Scientist: The target is a sigma 54 modulation/S30EA-like ribosomal protein from Cereibacter, possibly just one domain of it: MRIQINTDDNIDGVDSLTSRFEAEIAEGLSRFSDQITAVEVHLSDENAGKGGSDDKRCLLEARPTGAAPVAVRHQAATSDEALKGAVQKMQRKLQSELGRRNNAKGSPSIRDMDPL

The starting design is a 72-residue minibinder: MIIIFINKNGNVYPLPFGYDEDSGGSFAEVMRDILKFAERKYGRLIKYVVFPDSERRKAFRYFRRMRRYYRQ

Backbone model:
Amino acid sequence: MRIQINTDDNIDGVDSLTSRFEAEIAEGLSRFSDQITAVEVHLSDENAGKGGSDDKRCLLEARPTGAAPVAVRHQAATSDEALKGAVQKMQRKLQSELGRRNNAKGSPSIRDMDPL
Amino acid sequence: MIIIFINKNGNVYPLPFGYDEDSGGSFAEVMRDILKFAERKYGRLIKYVVFPDSERRKAFRYFRRMRRYYRQ
């Protein structure tokens, strides 16, 4: 599972932040690692002139093997909290989306693909 | 919600998106972030359509129809 982290230009400590966030995503999504080829992270920050106390935003996109990507977004007071909330939402979203496919384990037929 | 994107090259992309009110921000702010992500990932968009999760079947029917239309 490849993890790519994209942050705003003005976020300090990028190397330390990137390594820690990669570890949290890898751990939090570890049970899906065989089904996910890539995870992309977008961290952003609204300046005080626009926001309240919840200025940090994290959008996660996960790419399951052979299926449409899935995305979630969480907003919080810190980048750590925004990422943590997004990971928790992604766990639920992936469980729902991949549960449709995983129930057809083995050799899913074209007729068994989700037509919805 | 499920969003169907169409870029300027006629490529069509579905995106199941986990939206709820505890995500923070208004719907407009959420859509701004989604569209910024989508343009980075898929290129310049000419159109997008949003479907609620209750209309998942309709969303994917629209996706397949648009993919067929733009492929010719």
């Amino acid at each position: 599972m490849r993890i790519q982290i994209n942050t705003d230009d003005n976020i300090d400590g990028v190397d330390s932040l990137t390594s820690r966030f990669e570890a949290e995503i890898a751990e939090g999504l570890s049970r899906f690692s065989d089904q996910i080829t890539a995870v992309e992270v977008h961290l952003s920050d609204e300046n005080a002139g626009k926001g309240g106390s919840d200025d940090k935003r994290c959008l996660l996109e996960a790419r399951p093997t052979g299926a449409a990507p899935v995305a979630v977004r969480h907003q919080a007071a810190t980048s750590d909290e925004a990422l943590k909330g997004a990971v928790q939402k992604m766990q639920r979203k992936l469980q729902s989306e991949l549960g449709r496919r995983n129930n057809a384990k083995g050799s899913p037929s074209i007729r068994d693909m989700d037509p919805l | 919600m499920i969003i169907i994107f169409i870029n300027k090259n006629g490529n069509v992309y579905p995106l199941p998106f986990g939206y709820d009110e505890d995500s923070g921000g208004s719907f407009a702010e959420v859509m701004r972030d989604i569209l910024k992500f989508a343009e980075r990932k898929y290129g310049r968009l000419i159109k997008y359509v949003v479907f609620p999760d209750s209309e998942r079947r309709k969303a994917f029917r629209y996706f397949r129809r648009m993919r067929r239309y733009y492929r010719q």

How does it sit?

Colleague: Nothing here comes from an assay; the structures and all effects on binding are computed predictions. The binder's second strand, with L15, P16 and F17, runs along target residues P69 to R73, and the following loop continues to target Q75. Its first helix covers the target's sheet, pairing D33 with target R57 and R73, and K41 with target E40 and E61.

Scientist: What happens in the first trial, with F17N in the binder's strand and S23R in its loop?

Colleague: The pair ranks far lower, with no reliable bound arrangement. F17 rests on target A71, V72 and R73, while S23 hydrogen-bonds to R73, Q75 and K89. Asparagine gives up the ring's nonpolar surface, and arginine brings positive charge to a positive patch. Either could be responsible.

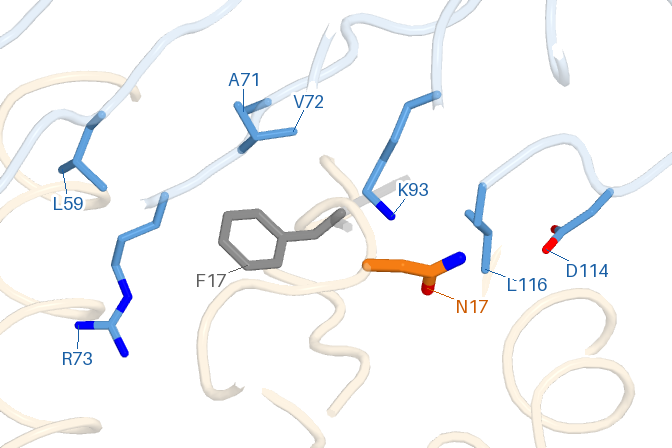
F17N near target A71, V72 and R73, with the old side chain gray, the new one orange and target residues blue. Each close-up shows one of several predicted models, with close polar atoms joined by dashes; the text goes by what most predictions agree on, which may be fewer bonds.

Scientist: And D22E with G24V, both in that loop?

Colleague: They are inferior by the score. Position 22 only grazes target K89 either way. The backbone hydrogen bond from G24 to target R73 disappears, as does the bond from binder S23 to target K89. Valine may restrict a turn that glycine allows, though the substitutions aren't separated.

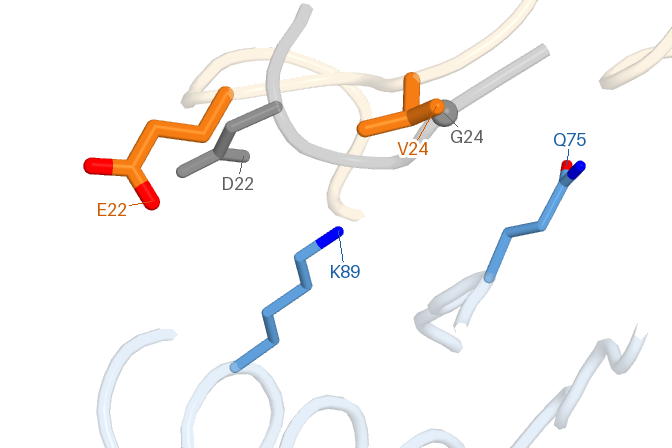
G24V and D22E with target Q75 and K89.

Scientist: What about S23Q alone?

Colleague: It ranks higher and becomes the parent. Glutamine gives up serine's bond to target K89 but keeps the backbone pairing with Q75, and adds packing and further hydrogen bonding with R73. Binder D22 also gains backbone bonds to target H74 and K89. The longer polar side chain seems to seat the loop better.

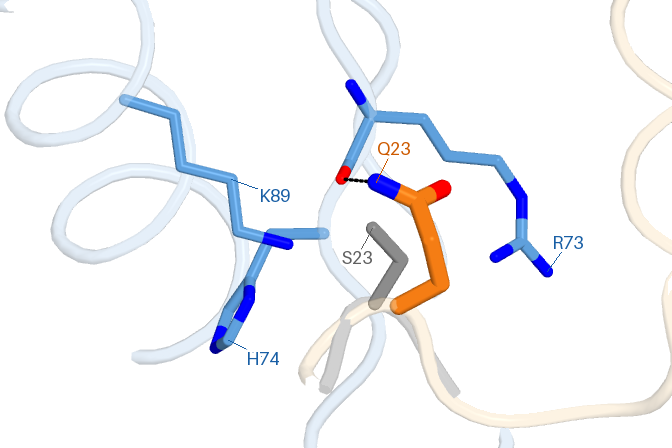
S23Q beside target R73, H74 and K89.

Scientist: With Q23 in place, what does L15K do in the strand?

Colleague: It is predicted to destabilize the complex greatly, and no dependable pose emerges. Leucine lies against target P69, V70 and A71. That nonpolar surface probably offers little compensation for taking a charged group out of water.

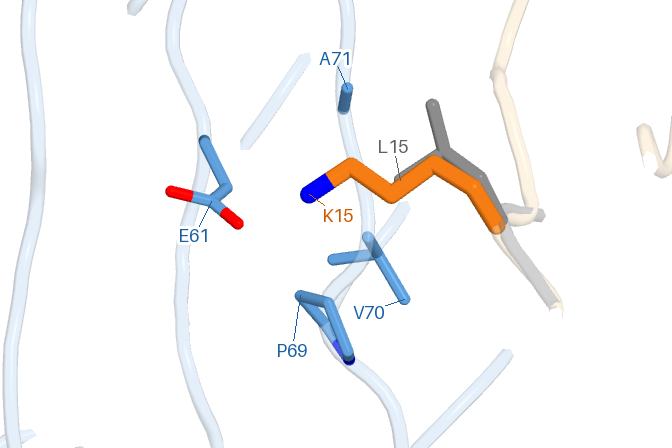
L15K laid onto the earlier design's pose, near target P69, V70 and A71.

Scientist: Suppose D22E is combined with D33I, in the first helix.

Colleague: That variant is far inferior by the score, and its placement is uncertain. In the parent, D22 bonds to target H74 and K89 through its backbone, and D33 forms salt bridges with target R57 and R73. Isoleucine cannot balance those arginines, making it my main suspect, although D22E may contribute.

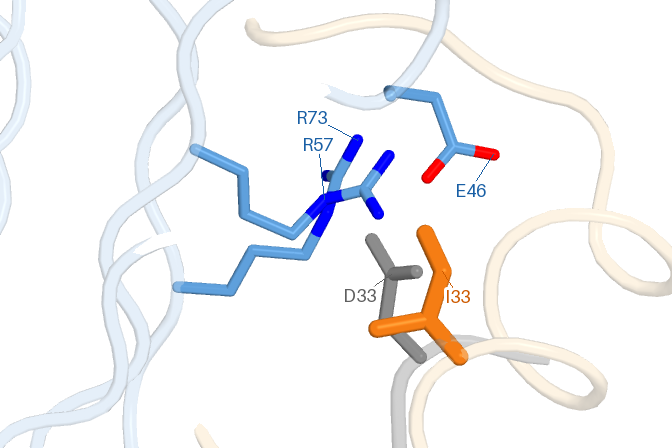
D33I with target E46, R57 and R73.

Scientist: How does a negative charge fare in the strand, with L15E?

Colleague: It ranks far lower, again without a trustworthy pose. Both charges fail in place of the leucine that covers target P69 to A71, which suggests that this position needs nonpolar character.

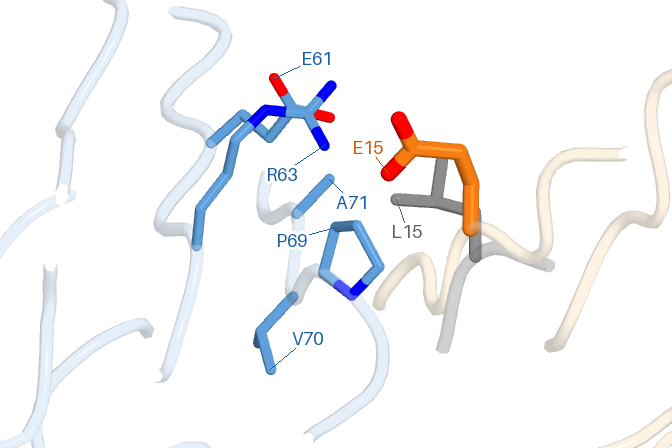
L15E near target E61, P69, V70 and A71.

Scientist: What about replacing the loop's adjacent glycines, with G24Y and G25N?

Colleague: The prediction is a less stable complex. Y24 loses glycine's backbone bond to target R73 and finds no lasting contact, while N25 only brushes R73 and Q75. Binder D22 loses its backbone bonds too. New links, including a salt bridge from binder E29 to target R57, evidently don't compensate.

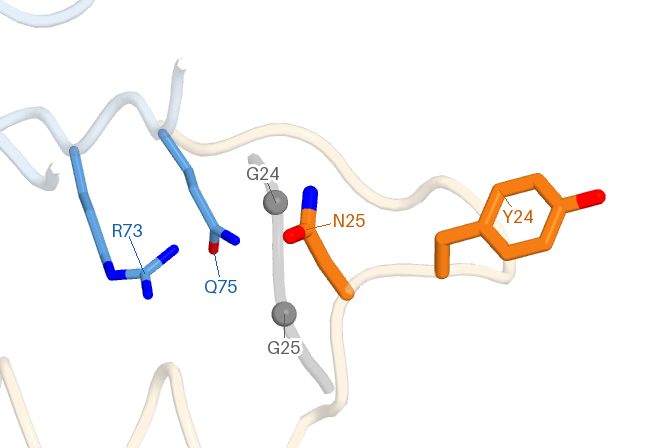
G24Y and G25N near target R73 and Q75, with the old binder laid onto the new pose.

Scientist: And D33Y, on its own in the helix?

Colleague: By the score, it is far inferior. Tyrosine lies against target R57, L59 and R73 and hydrogen-bonds to S44, but the salt bridges to both arginines vanish and the binder's loop loses contacts. I infer that charge matters more here than added surface, which also fits the D33I variant.

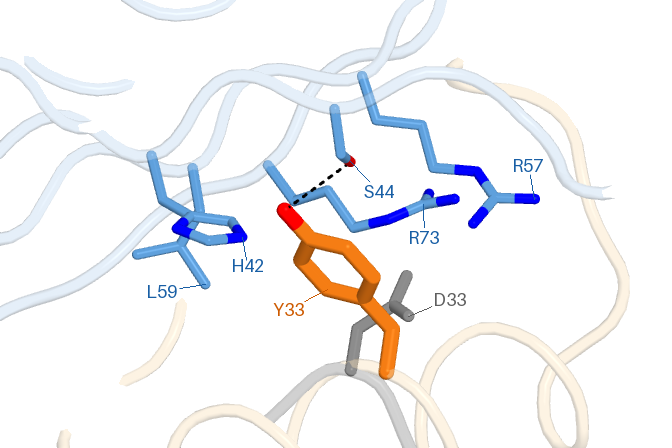
D33Y among target S44, R57, L59 and R73.

Scientist: What if the strand takes L15E and F17V together?

Colleague: The design ranks far lower and cannot be placed with confidence. Both parent side chains cover the target's strand, from P69 to R73. Since L15E alone does comparable harm, this trial says little about valine at 17.

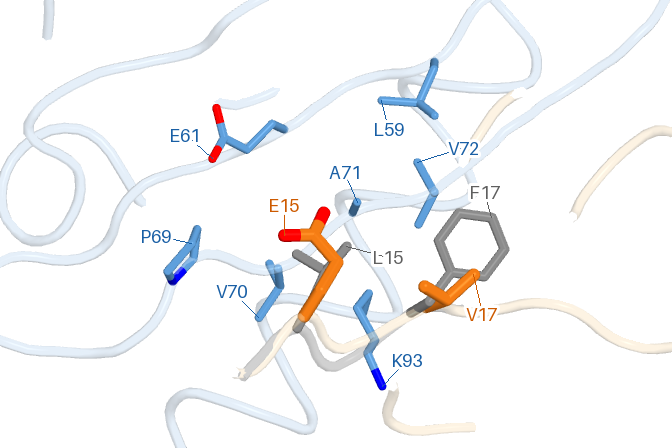
L15E and F17V laid onto the earlier design's pose, near target P69, V70, A71 and V72.

Scientist: Back in the loop, how does Q23E compare?

Colleague: It ranks about level, so the parent stays. Glutamate still leans on target R73 and adds salt bridges to R73 and K89, but the backbone pairing with Q75 goes, along with binder D22's backbone bonds. The gains and losses may simply cancel.

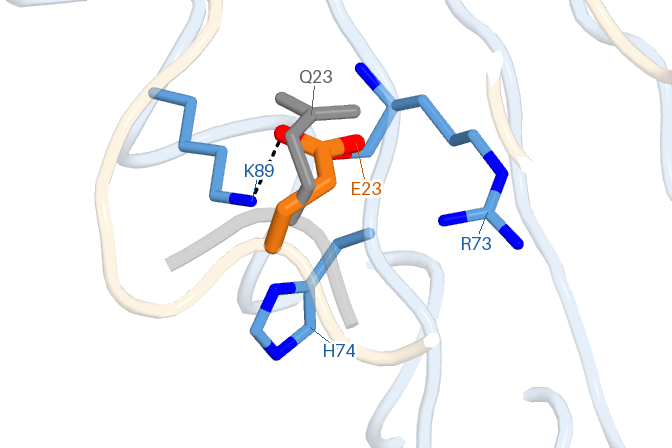
Q23E beside target R73, H74 and K89.

Scientist: What does G18K do, just past the strand?

Colleague: It is predicted to destabilize the complex. Lysine keeps the backbone bond to target A71 and adds contact with V72, while binder L15 loses contact with target V70 and D22's bonds go. Its charge may be unwelcome near target K89 and K93.

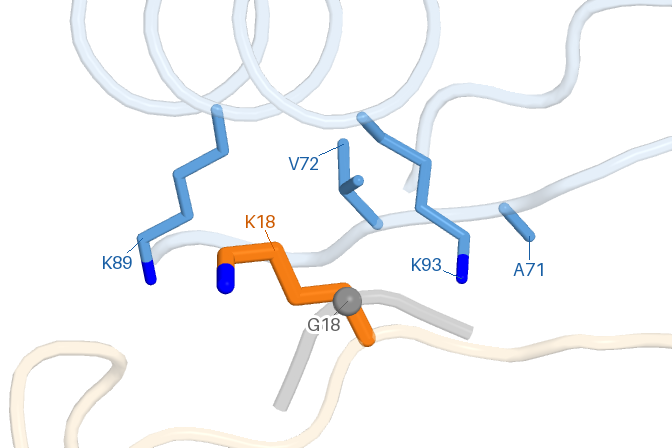
G18K with target A71, V72, K89 and K93.

Scientist: And G25Y, further along the loop?

Colleague: That one ranks lower. Tyrosine settles against target Q75, which glycine hardly reaches, but binder D22 and Q23 lose backbone hydrogen bonds to the target. The ring may gain its contact by displacing the loop.

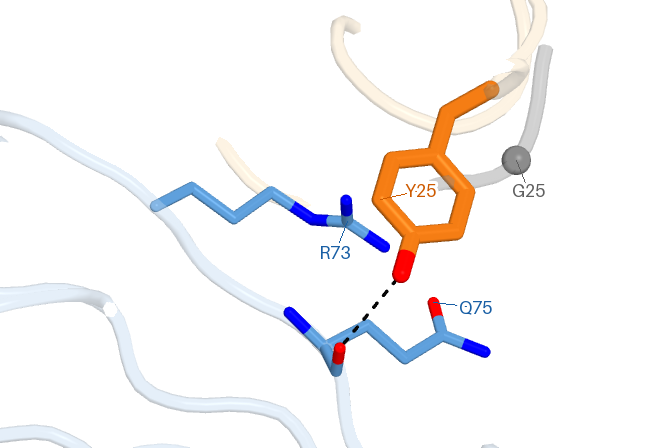
G25Y near target R73 and Q75.

Scientist: How about F17M in the strand with R40K in the first helix?

Colleague: Together they are inferior by the score. Methionine meets the same target residues as phenylalanine: A71, V72 and R73. Position 40 is peripheral in this parent, with arginine skimming target H42 and lysine skimming N6 and H42. Binder D22 and Q23 again lose backbone bonds.

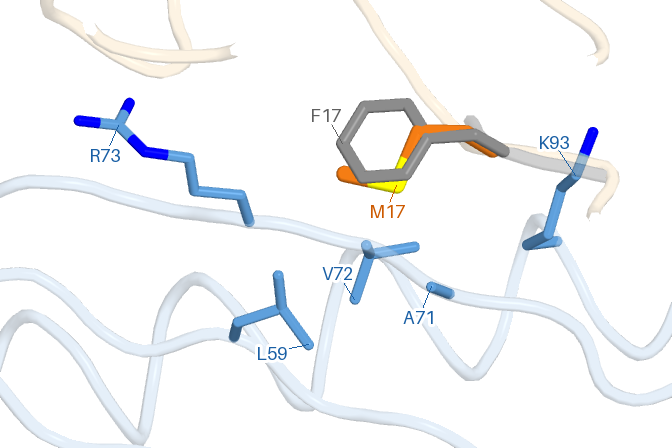
F17M with target L59, A71, V72 and R73.

Scientist: What does F17M do without R40K?

Colleague: It also ranks lower, so methionine is enough to cause a loss. Its partners are unchanged and the same loop bonds disappear, although binder D20 gains a salt bridge to target R92. A flat, rigid ring probably fits this surface better than a flexible chain.

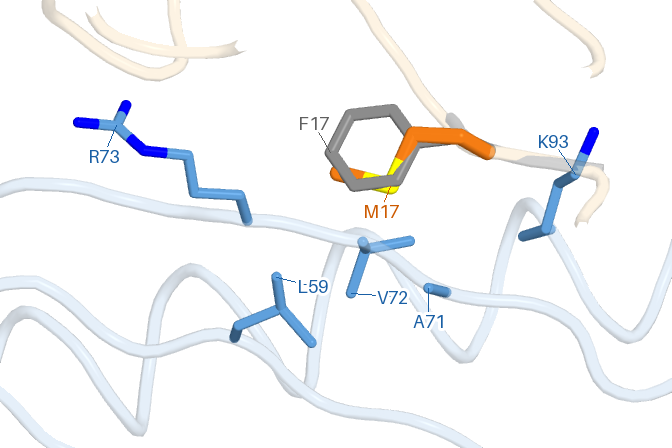
F17M alone, near target A71, V72, R73 and K93.

Scientist: What happens with P16L and G18V, on either side of F17?

Colleague: They are predicted to stabilize the complex, and this design becomes the parent. L16 keeps proline's contacts with target V70 and A71, reaches A68 and adds a backbone bond to P69. Unlike proline, leucine has a backbone NH to donate, which can extend strand pairing. V18 keeps the bond to A71 and nestles against target V72 and K93, without lysine's charge. Neither substitution can be credited separately. Binder D22's bonds disappear here too, so they appear dispensable.

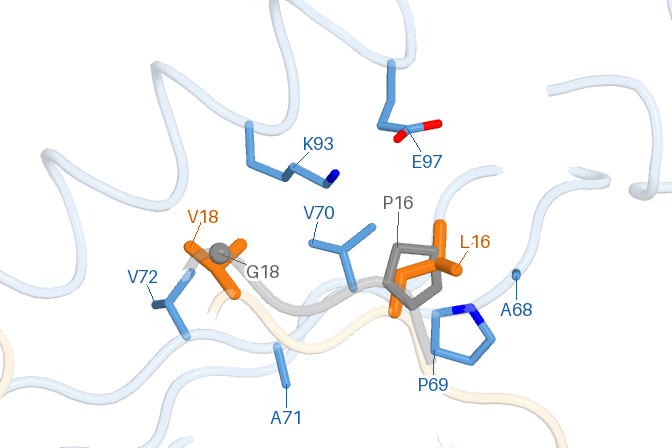
P16L and G18V along target A68 to V72, with K93 nearby.

Scientist: From that parent, what about L15M with F60E, in the second helix?

Colleague: The score is essentially unchanged, and neither is kept. M15 holds contact with target A71 but loses P69. E60 leaves target A68 for D112 and M113, putting like charges together at D112, while binder I2 and P14 also touch the target's tail. Methionine seems tolerable at 15, consistent with a nonpolar preference.

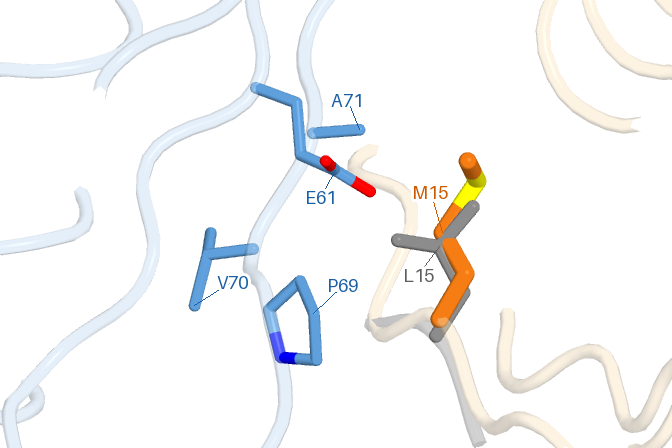
L15M near target P69, V70 and A71.

Scientist: And K36R with E39R, in the first helix?

Colleague: They tie with the parent, which stays. R36 preserves lysine's salt bridge to target D8, though it sits near the like charge of R57. Position 39 has no persistent target contact before or after, so the interface changes little.

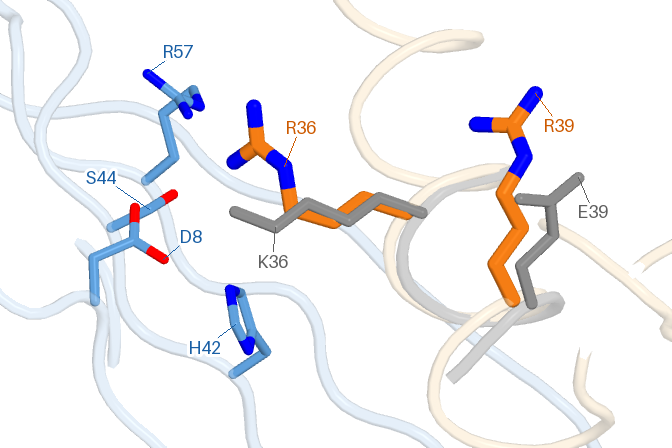
K36R and E39R, with target D8, H42, S44 and R57.

Scientist: What about L16I in the strand with Q23D in the loop?

Colleague: The ranking holds roughly steady, so neither is carried forward. Isoleucine reproduces leucine's packing and backbone bonds. D23 keeps the pairing with target Q75 and adds a salt bridge to R73, while binder G24 loses its bond to R73. That bond alone therefore may not explain the earlier losses when G24 is replaced.

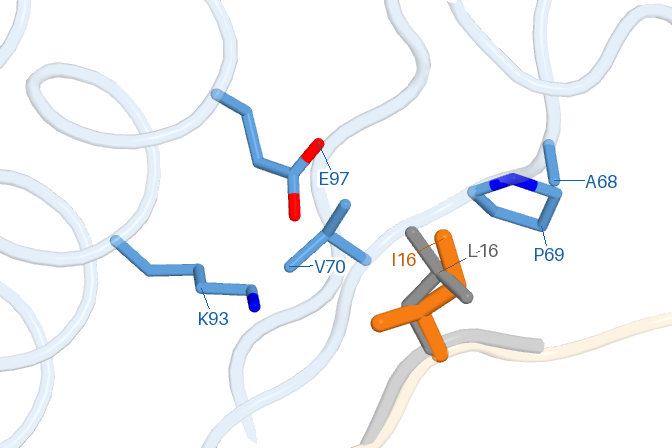
L16I beside target A68, P69 and V70.

Scientist: Which design is best overall?

Colleague: The one carrying S23Q, P16L and G18V. It ranks far higher than the start, and its interface is predicted with confidence: MIIIFINKNGNVYPLLFVYDEDQGGSFAEVMRDILKFAERKYGRLIKYVVFPDSERRKAFRYFRRMRRYYRQ

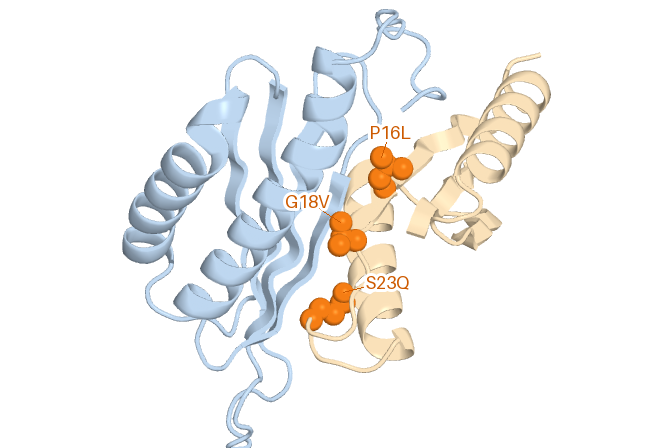
The whole final complex, with the target pale blue, the binder pale orange and side chains that differ from the start as orange spheres.

Scientist: So what does this target want from a binder?

Colleague: The predictions favor a strand that pairs backbone to backbone with target P69 and A71 and covers the surrounding surface with nonpolar side chains. That means leucine or possibly methionine at binder position 15, leucine or isoleucine at 16, phenylalanine at 17 and valine at 18, with the evidence for 16 and 18 coming from paired substitutions.

They also favor aspartate at 33, facing target R57 and R73. The best model has further salt bridges from binder K36 to target D8 and from K41 to target E40 and E61, though no trial removes those charges. In the loop, glutamine at 23 is preferred to serine, acidic residues are tolerated there, and glycines are the safest choice at 24 and 25.

What they disfavor is charge at 15, lysine at 18, losing the ring at 17 or the negative charge at 33, and bulk in place of those loop glycines, even when it adds a contact.